The surface that the binder covers is a mostly helical patch on an HTH tetR-type domain-containing protein, where a tyrosine and small nonpolar side chains lie among polar and basic residues. The binder is a minibinder of 84 residues. All structures and binding effects described here are computed, and none has been measured.

The target sequence is: MVRAGLTTERLVRAGAELADEVGFDQVTVSALARRFDVKVASLYSHVRNSHDLKTRIALLALEELADRAADALAGRAGKDALTALANVYRDYARGHPGRYAAAQLRLDPATAAASAGVRHAQLTRAVLRGYDLTGTDQTHAVRLLGSVFHGYVGLEMGGGFDHSAPDTQETWERTLDALDALLRNWPTPS

The starting binder sequence is: GKPVEEMNAAEIIEFLQFPLKDLQAGKLPAEEFADLLKEVFKGNADSQKVQDAIREIYRIGKEHVLAVEGPDAVDKAFNDPDLN

Co-folded model of the target and the binder:
Amino acid sequence: MVRAGLTTERLVRAGAELADEVGFDQVTVSALARRFDVKVASLYSHVRNSHDLKTRIALLALEELADRAADALAGRAGKDALTALANVYRDYARGHPGRYAAAQLRLDPATAAASAGVRHAQLTRAVLRGYDLTGTDQTHAVRLLGSVFHGYVGLEMGGGFDHSAPDTQETWERTLDALDALLRNWPTPS
Amino acid sequence: GKPVEEMNAAEIIEFLQFPLKDLQAGKLPAEEFADLLKEVFKGNADSQKVQDAIREIYRIGKEHVLAVEGPDAVDKAFNDPDLN
Repeated sequence: MVRAGLTTERLVRAGAELADEVGFDQVTVSALARRFDVKVASLYSHVRNSHDLKTRIALLALEELADRAADALAGRAGKDALTALANVYRDYARGHPGRYAAAQLRLDPATAAASAGVRHAQLTRAVLRGYDLTGTDQTHAVRLLGSVFHGYVGLEMGGGFDHSAPDTQETWERTLDALDALLRNWPTPS
Repeated sequence: GKPVEEMNAAEIIEFLQFPLKDLQAGKLPAEEFADLLKEVFKGNADSQKVQDAIREIYRIGKEHVLAVEGPDAVDKAFNDPDLN
């Protein structure tokens, strides 16, 4: 079934699905071969090793996230855009935890420059235009948003909020309120 | 990727470095590594250069498994008389 017409693209997508089921750190050429009941030799003709496979999964995840972010941001500005962007990352992490982990893989500079990571930066800057941030303040705000979203989602996925009230959805909403207020009133150096 | 059947000797030698790297990183079980080398060896009966390269990579993999997993693992995985 899968054997007829196996392509590198199908293999990488299957690897992304495996990552969501068993964890990105558990994805290897060997594990994928066992999943599809094929010899490892046939997989090494498509990907050079487990690092190459994981890199390709990371690139796929970055692309999927960028597409979802672009769709969600269309026709939105201000807090609506901020909320849409934040929710895309959180929802992706919850629905596709292995792919979300893959999207966090550190890529070498050439691979990163050719990846959808460039689109993510552009989409975030588009949100920040709605807050009148320019120049290096945009860069600082991109880093702030990235840090907050990554930190919140990582802690939430790891069960870090399970031992206290209120519900994590309420905290997420209050976080977005606080970020919106901060971005609207961005501190300027004296 | 190029299918292994279409690779020349230099390409096969380079190709085999990648499963070796996965073995050394603990990402490929020794038995699967050895089986892969056996399959490529059978497919290259007419190339002494490729066969010599496969034996060398097999030897390197065996040394790694001996150091990390011990002699029982070596005996279980690296038991092909044509490659030893």

In the starting model, binder residues Phe15, Pro19 and Asp22 of helix 1, Leu28 of the following loop and Leu36 of helix 2 all gather around target Tyr44. Beyond this cluster, binder Phe18 meets target Arg48, binder Lys27 meets target Thr28 and Ser50, and binder Glu32 reaches target Ser30, Arg34 and Val40. Each candidate is made from, and compared with, the best design so far, called the incumbent.

Phe15Tyr, set against the starting design, is predicted to bind more strongly. The ring in helix 1 still rests against target Tyr44, and its new hydroxyl forms a hydrogen bond to the backbone of target Ala41. Binder Phe18 also comes into contact with Tyr44. The gain plausibly comes from adding a polar anchor without giving up aromatic packing. This candidate becomes the incumbent.

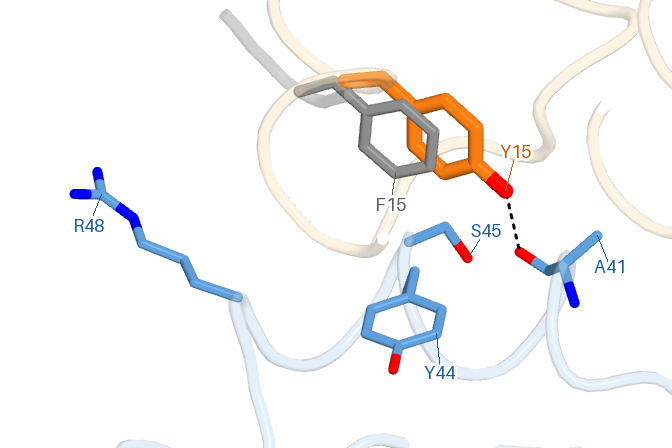
Phe15Tyr is shown with the old side chain in gray, the new one in orange, and target Ala41, Tyr44, Ser45 and Arg48 in blue. The close-ups each come from a single predicted structure, whose polar contacts are dashed; the text follows the consensus of the predictions, so the two can differ.

What Asp22Ser produces is much weaker predicted binding. The aspartate in helix 1 makes hydrogen bonds to target Tyr44 and to both the side chain and backbone of Ser50, while lying against Asn49. With serine, the binder cannot be placed reliably on the target. A shorter, neutral side chain probably cannot reach the partners that the two carboxylate oxygens serve together, and Asp22 stays.

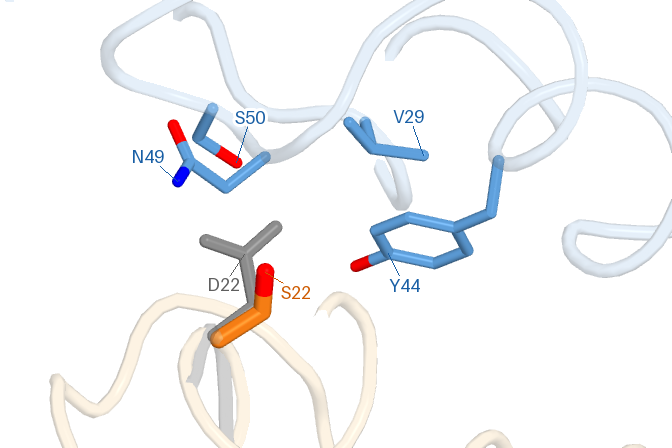
Asp22Ser is laid onto the earlier design's pose beside target Val29, Tyr44, Asn49 and Ser50.

Phe18Asp registers in the prediction as probably looser than the incumbent. The phenylalanine in helix 1 touches target Tyr44 and Arg48. Aspartate keeps the Arg48 contact and adds a salt bridge to it and a hydrogen bond to target Asn49, but it loses Tyr44, and binder Leu36 parts from target Val40. The new polar bonds may not repay the lost packing and the cost of stripping water from a carboxylate. The mutation is set aside.

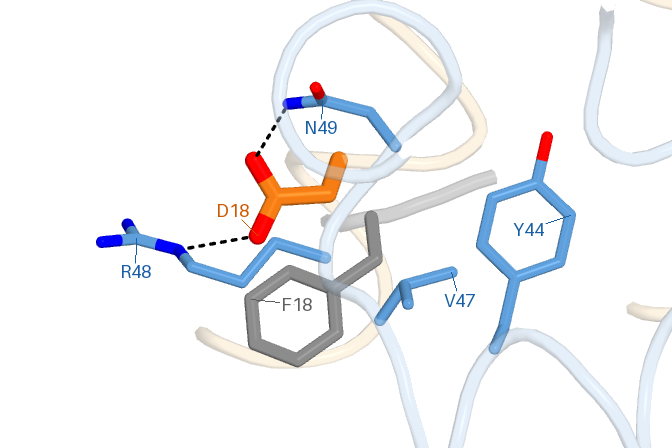
Phe18Asp appears with target Tyr44, Val47, Arg48 and Asn49.

At the same position, Phe18Leu sharply lowers modelled binding. No dependable complex emerges, so the fate of the ring's contacts with target Tyr44 and Arg48 cannot be followed. Leucine is nonpolar like phenylalanine but branched instead of flat, which suggests that hydrophobicity alone does not satisfy this site. The incumbent stands.

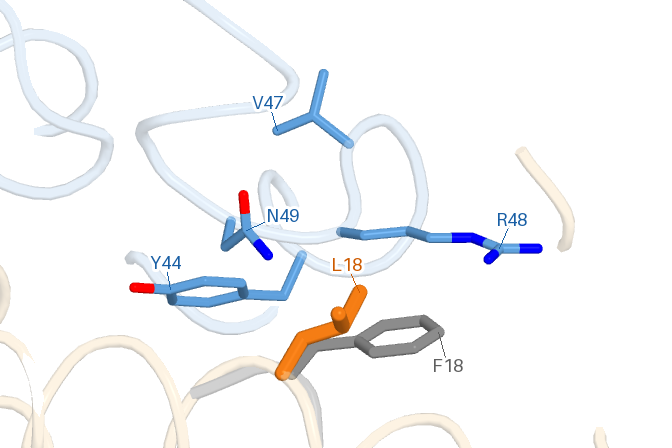
Phe18Leu is superimposed on the earlier design's pose near target Tyr44, Val47, Arg48 and Asn49.

Compared with the incumbent, Glu32Gln is computed to be weaker. In helix 2, glutamine preserves the glutamate's hydrogen bond to target Ser30 and its contact with Val40, but the salt bridge to target Arg34 disappears. Because the two side chains are almost the same size, the loss points to the negative charge as the useful feature, and Glu32 is kept.

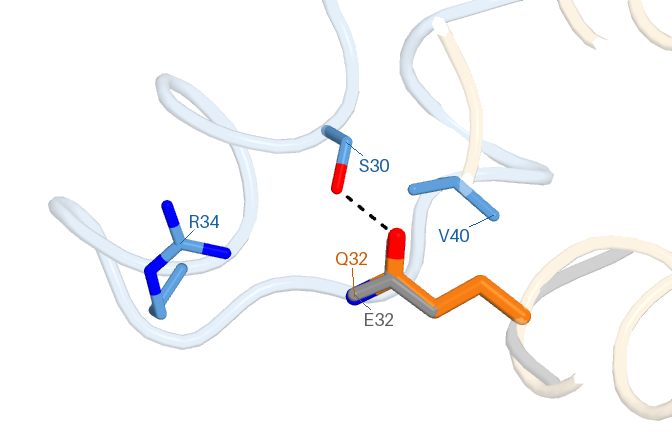
Glu32Gln is drawn with target Ser30, Arg34 and Val40.

Glu39Ile produces far weaker binding in the model. Both the old and the new side chain at this helix 2 position only graze target Lys39 and Ala41, although binder Phe18 loses its contact with target Tyr44. These small differences do not explain so large an effect. Lost long-range attraction between the glutamate and the target's lysine is one possibility. The candidate is dropped.

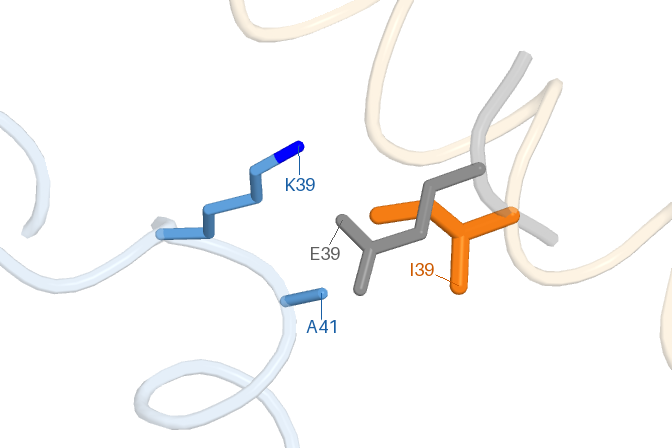
Binder mutation Glu39Ile is shown beside target Lys39 and Ala41.

Asp22Glu is flagged as probably much looser than the incumbent, as judged by the model. The charge is conserved, yet the aspartate's hydrogen bonds to target Tyr44 and Ser50 give way to a complex too uncertain to interpret. An extra methylene presumably carries the carboxylate past its partners. Together with the serine result, this suggests that the site needs both a carboxylate and the reach of aspartate, which is retained.

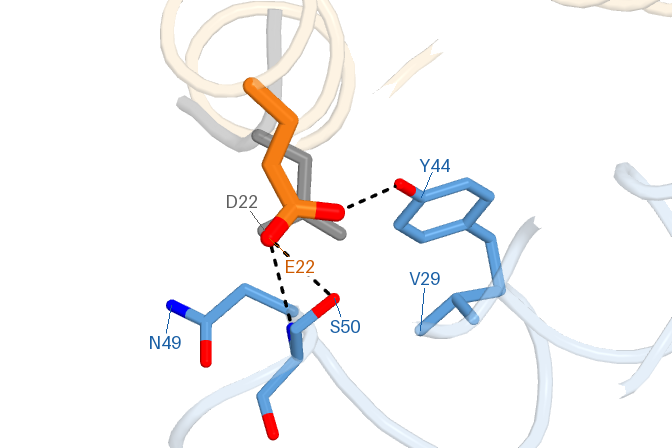
Asp22Glu appears among target Val29, Tyr44, Asn49 and Ser50.

Here Lys21Gln raises predicted binding. The lysine in helix 1 scarcely reaches target Asn49, whereas glutamine forms a hydrogen bond with it. Two amides pair readily, since each can donate and accept, and removing a positive charge near a basic surface may also help. The gain comes even though binder Phe18 no longer touches target Tyr44. Phe15Tyr/Lys21Gln is now the incumbent.

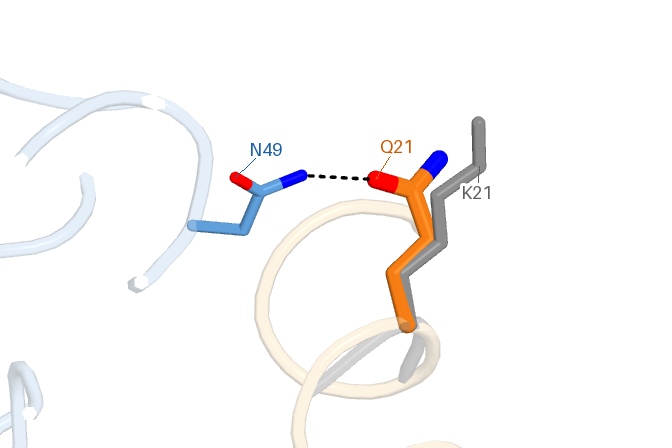
Lys21Gln is shown next to target Asn49.

Gln21Met, against this new incumbent, is expected to bind more weakly. Methionine is similar in size but has no amide, and the hydrogen bond to target Asn49 fades to a marginal contact. Since neither lysine nor methionine makes that bond, it is the likeliest source of glutamine's advantage, and Gln21 is carried forward.

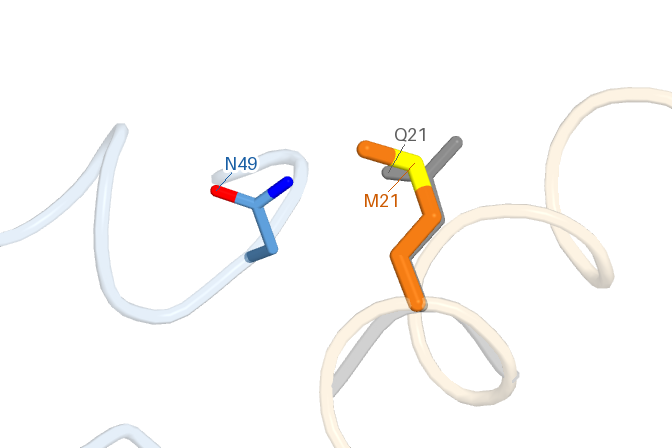
Gln21Met is drawn alongside target Asn49.

What Tyr15Val yields is a large fall in computed binding. In the incumbent, the tyrosine lies against target Tyr44 and Ser45 and bonds to the backbone of Ala41. Valine merely brushes Tyr44. Its short, branched side chain appears unable to replace either the ring or the hydroxyl, so Tyr15 remains.

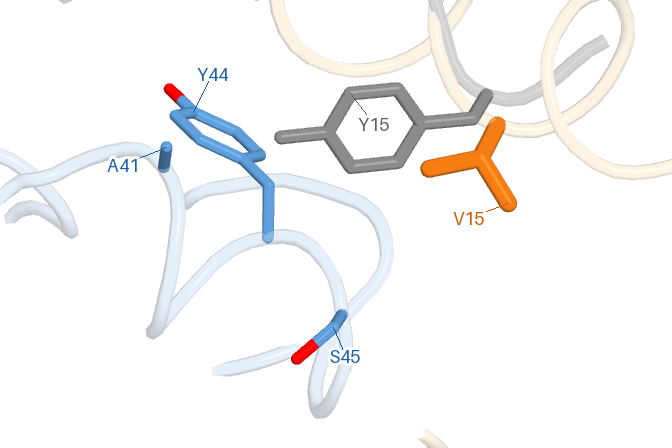
Tyr15Val is shown with target Ala41, Tyr44 and Ser45.

Phe18Leu, now in the presence of Gln21, is predicted to be far looser than the incumbent. The phenylalanine here leans only on target Arg48, yet leucine again leaves the binder without a credible placement. That contact seems too modest to account for the result, and the difficulty may lie in accommodating leucine itself. The mutation is not adopted.

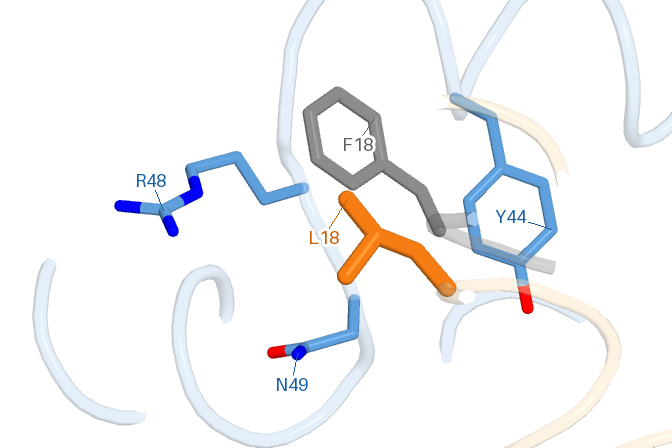
Phe18Leu appears beside target Tyr44, Arg48 and Asn49.

In helix 1, Pro19Val greatly lowers modelled binding. The proline sits against target Tyr44, and the valine variant has no trustworthy bound arrangement. Proline rings often pair well with aromatic side chains and also shape the local backbone, so either role could be what valine fails to supply. Pro19 is kept.

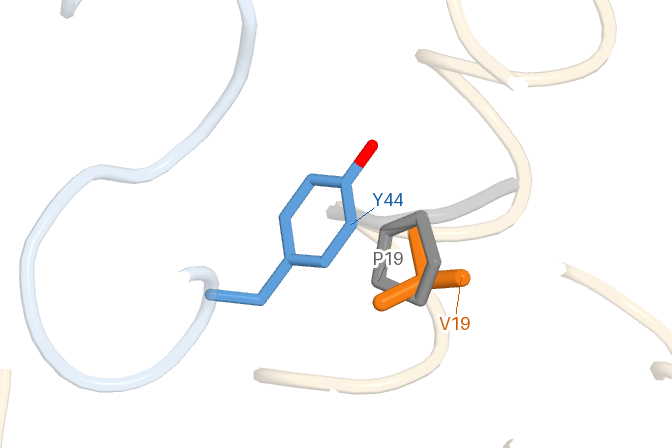
Pro19Val is laid onto the earlier design's pose next to target Tyr44.

Lys27Asp and the incumbent are about equivalent in predicted binding. Either side chain in this loop position touches target Thr28 and Ser50, though with aspartate binder Glu32 loses its contact with target Val40. Tolerance of a charge reversal suggests that these contacts with neutral residues depend little on charge. The incumbent keeps Lys27.

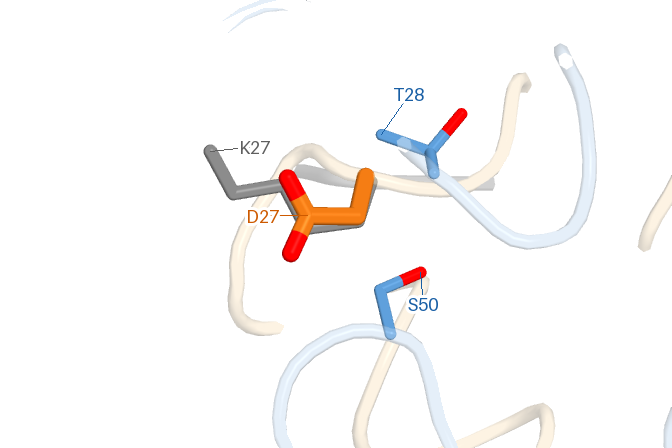
Lys27Asp is drawn with target Thr28 and Ser50.

Leu28Ser leads to much weaker computed binding. From the loop, leucine covers target Val40 and Tyr44, and with serine the binder's position becomes uncertain. A small polar side chain probably leaves this nonpolar patch poorly covered, and the candidate is discarded.

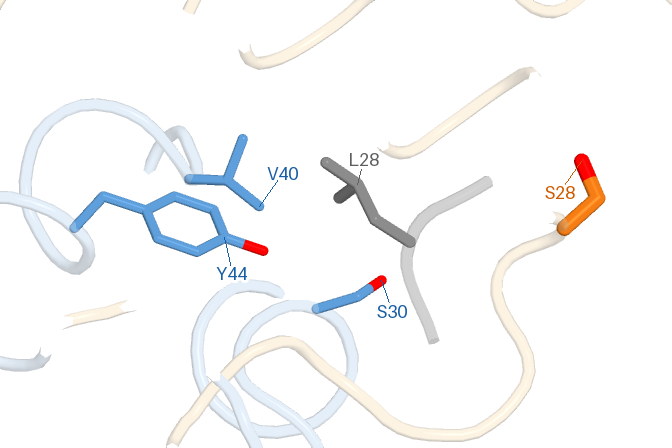
Leu28Ser is superimposed on the earlier design's pose near target Ser30, Val40 and Tyr44.

Phe18Gly comes out of the modelling as probably tighter than the incumbent. The ring's contact with target Arg48 is given up, leaving glycine only skirting Tyr44, Arg48 and Asn49, and binder Glu32 separates from target Val40. The contacts at this position do not explain the gain. One reading that also fits aspartate and leucine is that side chains here carry a cost of fit, which the flat ring partly offsets and glycine avoids. The mutation is retained.

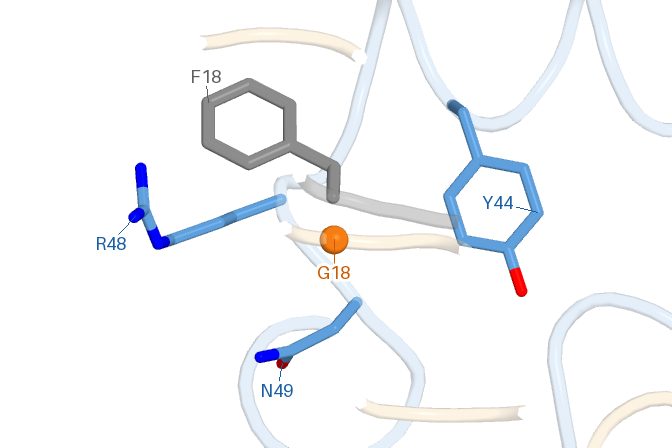
Phe18Gly is shown with target Tyr44, Arg48 and Asn49.

The best design of the series is therefore Phe15Tyr/Phe18Gly/Lys21Gln, which is predicted to bind far more strongly than the start, through a confidently modelled interface. Its model also contains a salt bridge from binder Glu14 to target Arg48 and a backbone hydrogen bond from binder Gly1 to target His46.

Its sequence is: GKPVEEMNAAEIIEYLQGPLQDLQAGKLPAEEFADLLKEVFKGNADSQKVQDAIREIYRIGKEHVLAVEGPDAVDKAFNDPDLN

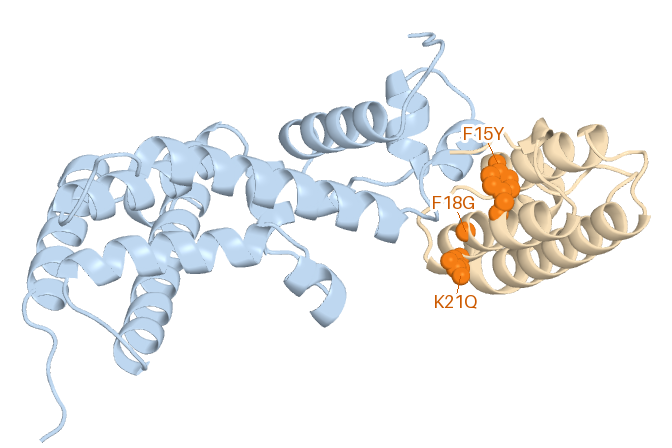
The whole final complex is shown with the target in pale blue, the binder in pale orange and the Phe15Tyr/Phe18Gly/Lys21Gln positions as orange spheres.

The predictions favor a binder that surrounds target Tyr44 and adds well-matched polar bonds around it. On the binder, this means a tyrosine at 15 that reaches the backbone of target Ala41, a proline at 19, and a leucine at 28 spanning target Val40 and Tyr44. Binder Leu36 shares that nonpolar surface, although no candidate tests it. The preferred polar residues are aspartate at 22 for target Tyr44 and Ser50, glutamine at 21 for Asn49, and glutamate at 32 for Ser30 and Arg34. Glycine fares best of the residues tried at binder position 18, while position 27 accepts either lysine or aspartate.

The predictions disfavor small side chains in place of binder Tyr15 or Leu28, valine at 19, a longer or shorter residue at 22, and loss of the amide at 21 or the charge at 32. They also disfavor leucine or aspartate at 18, despite the extra polar bonds that aspartate makes, and isoleucine in place of binder Glu39, even though that position hardly meets the target.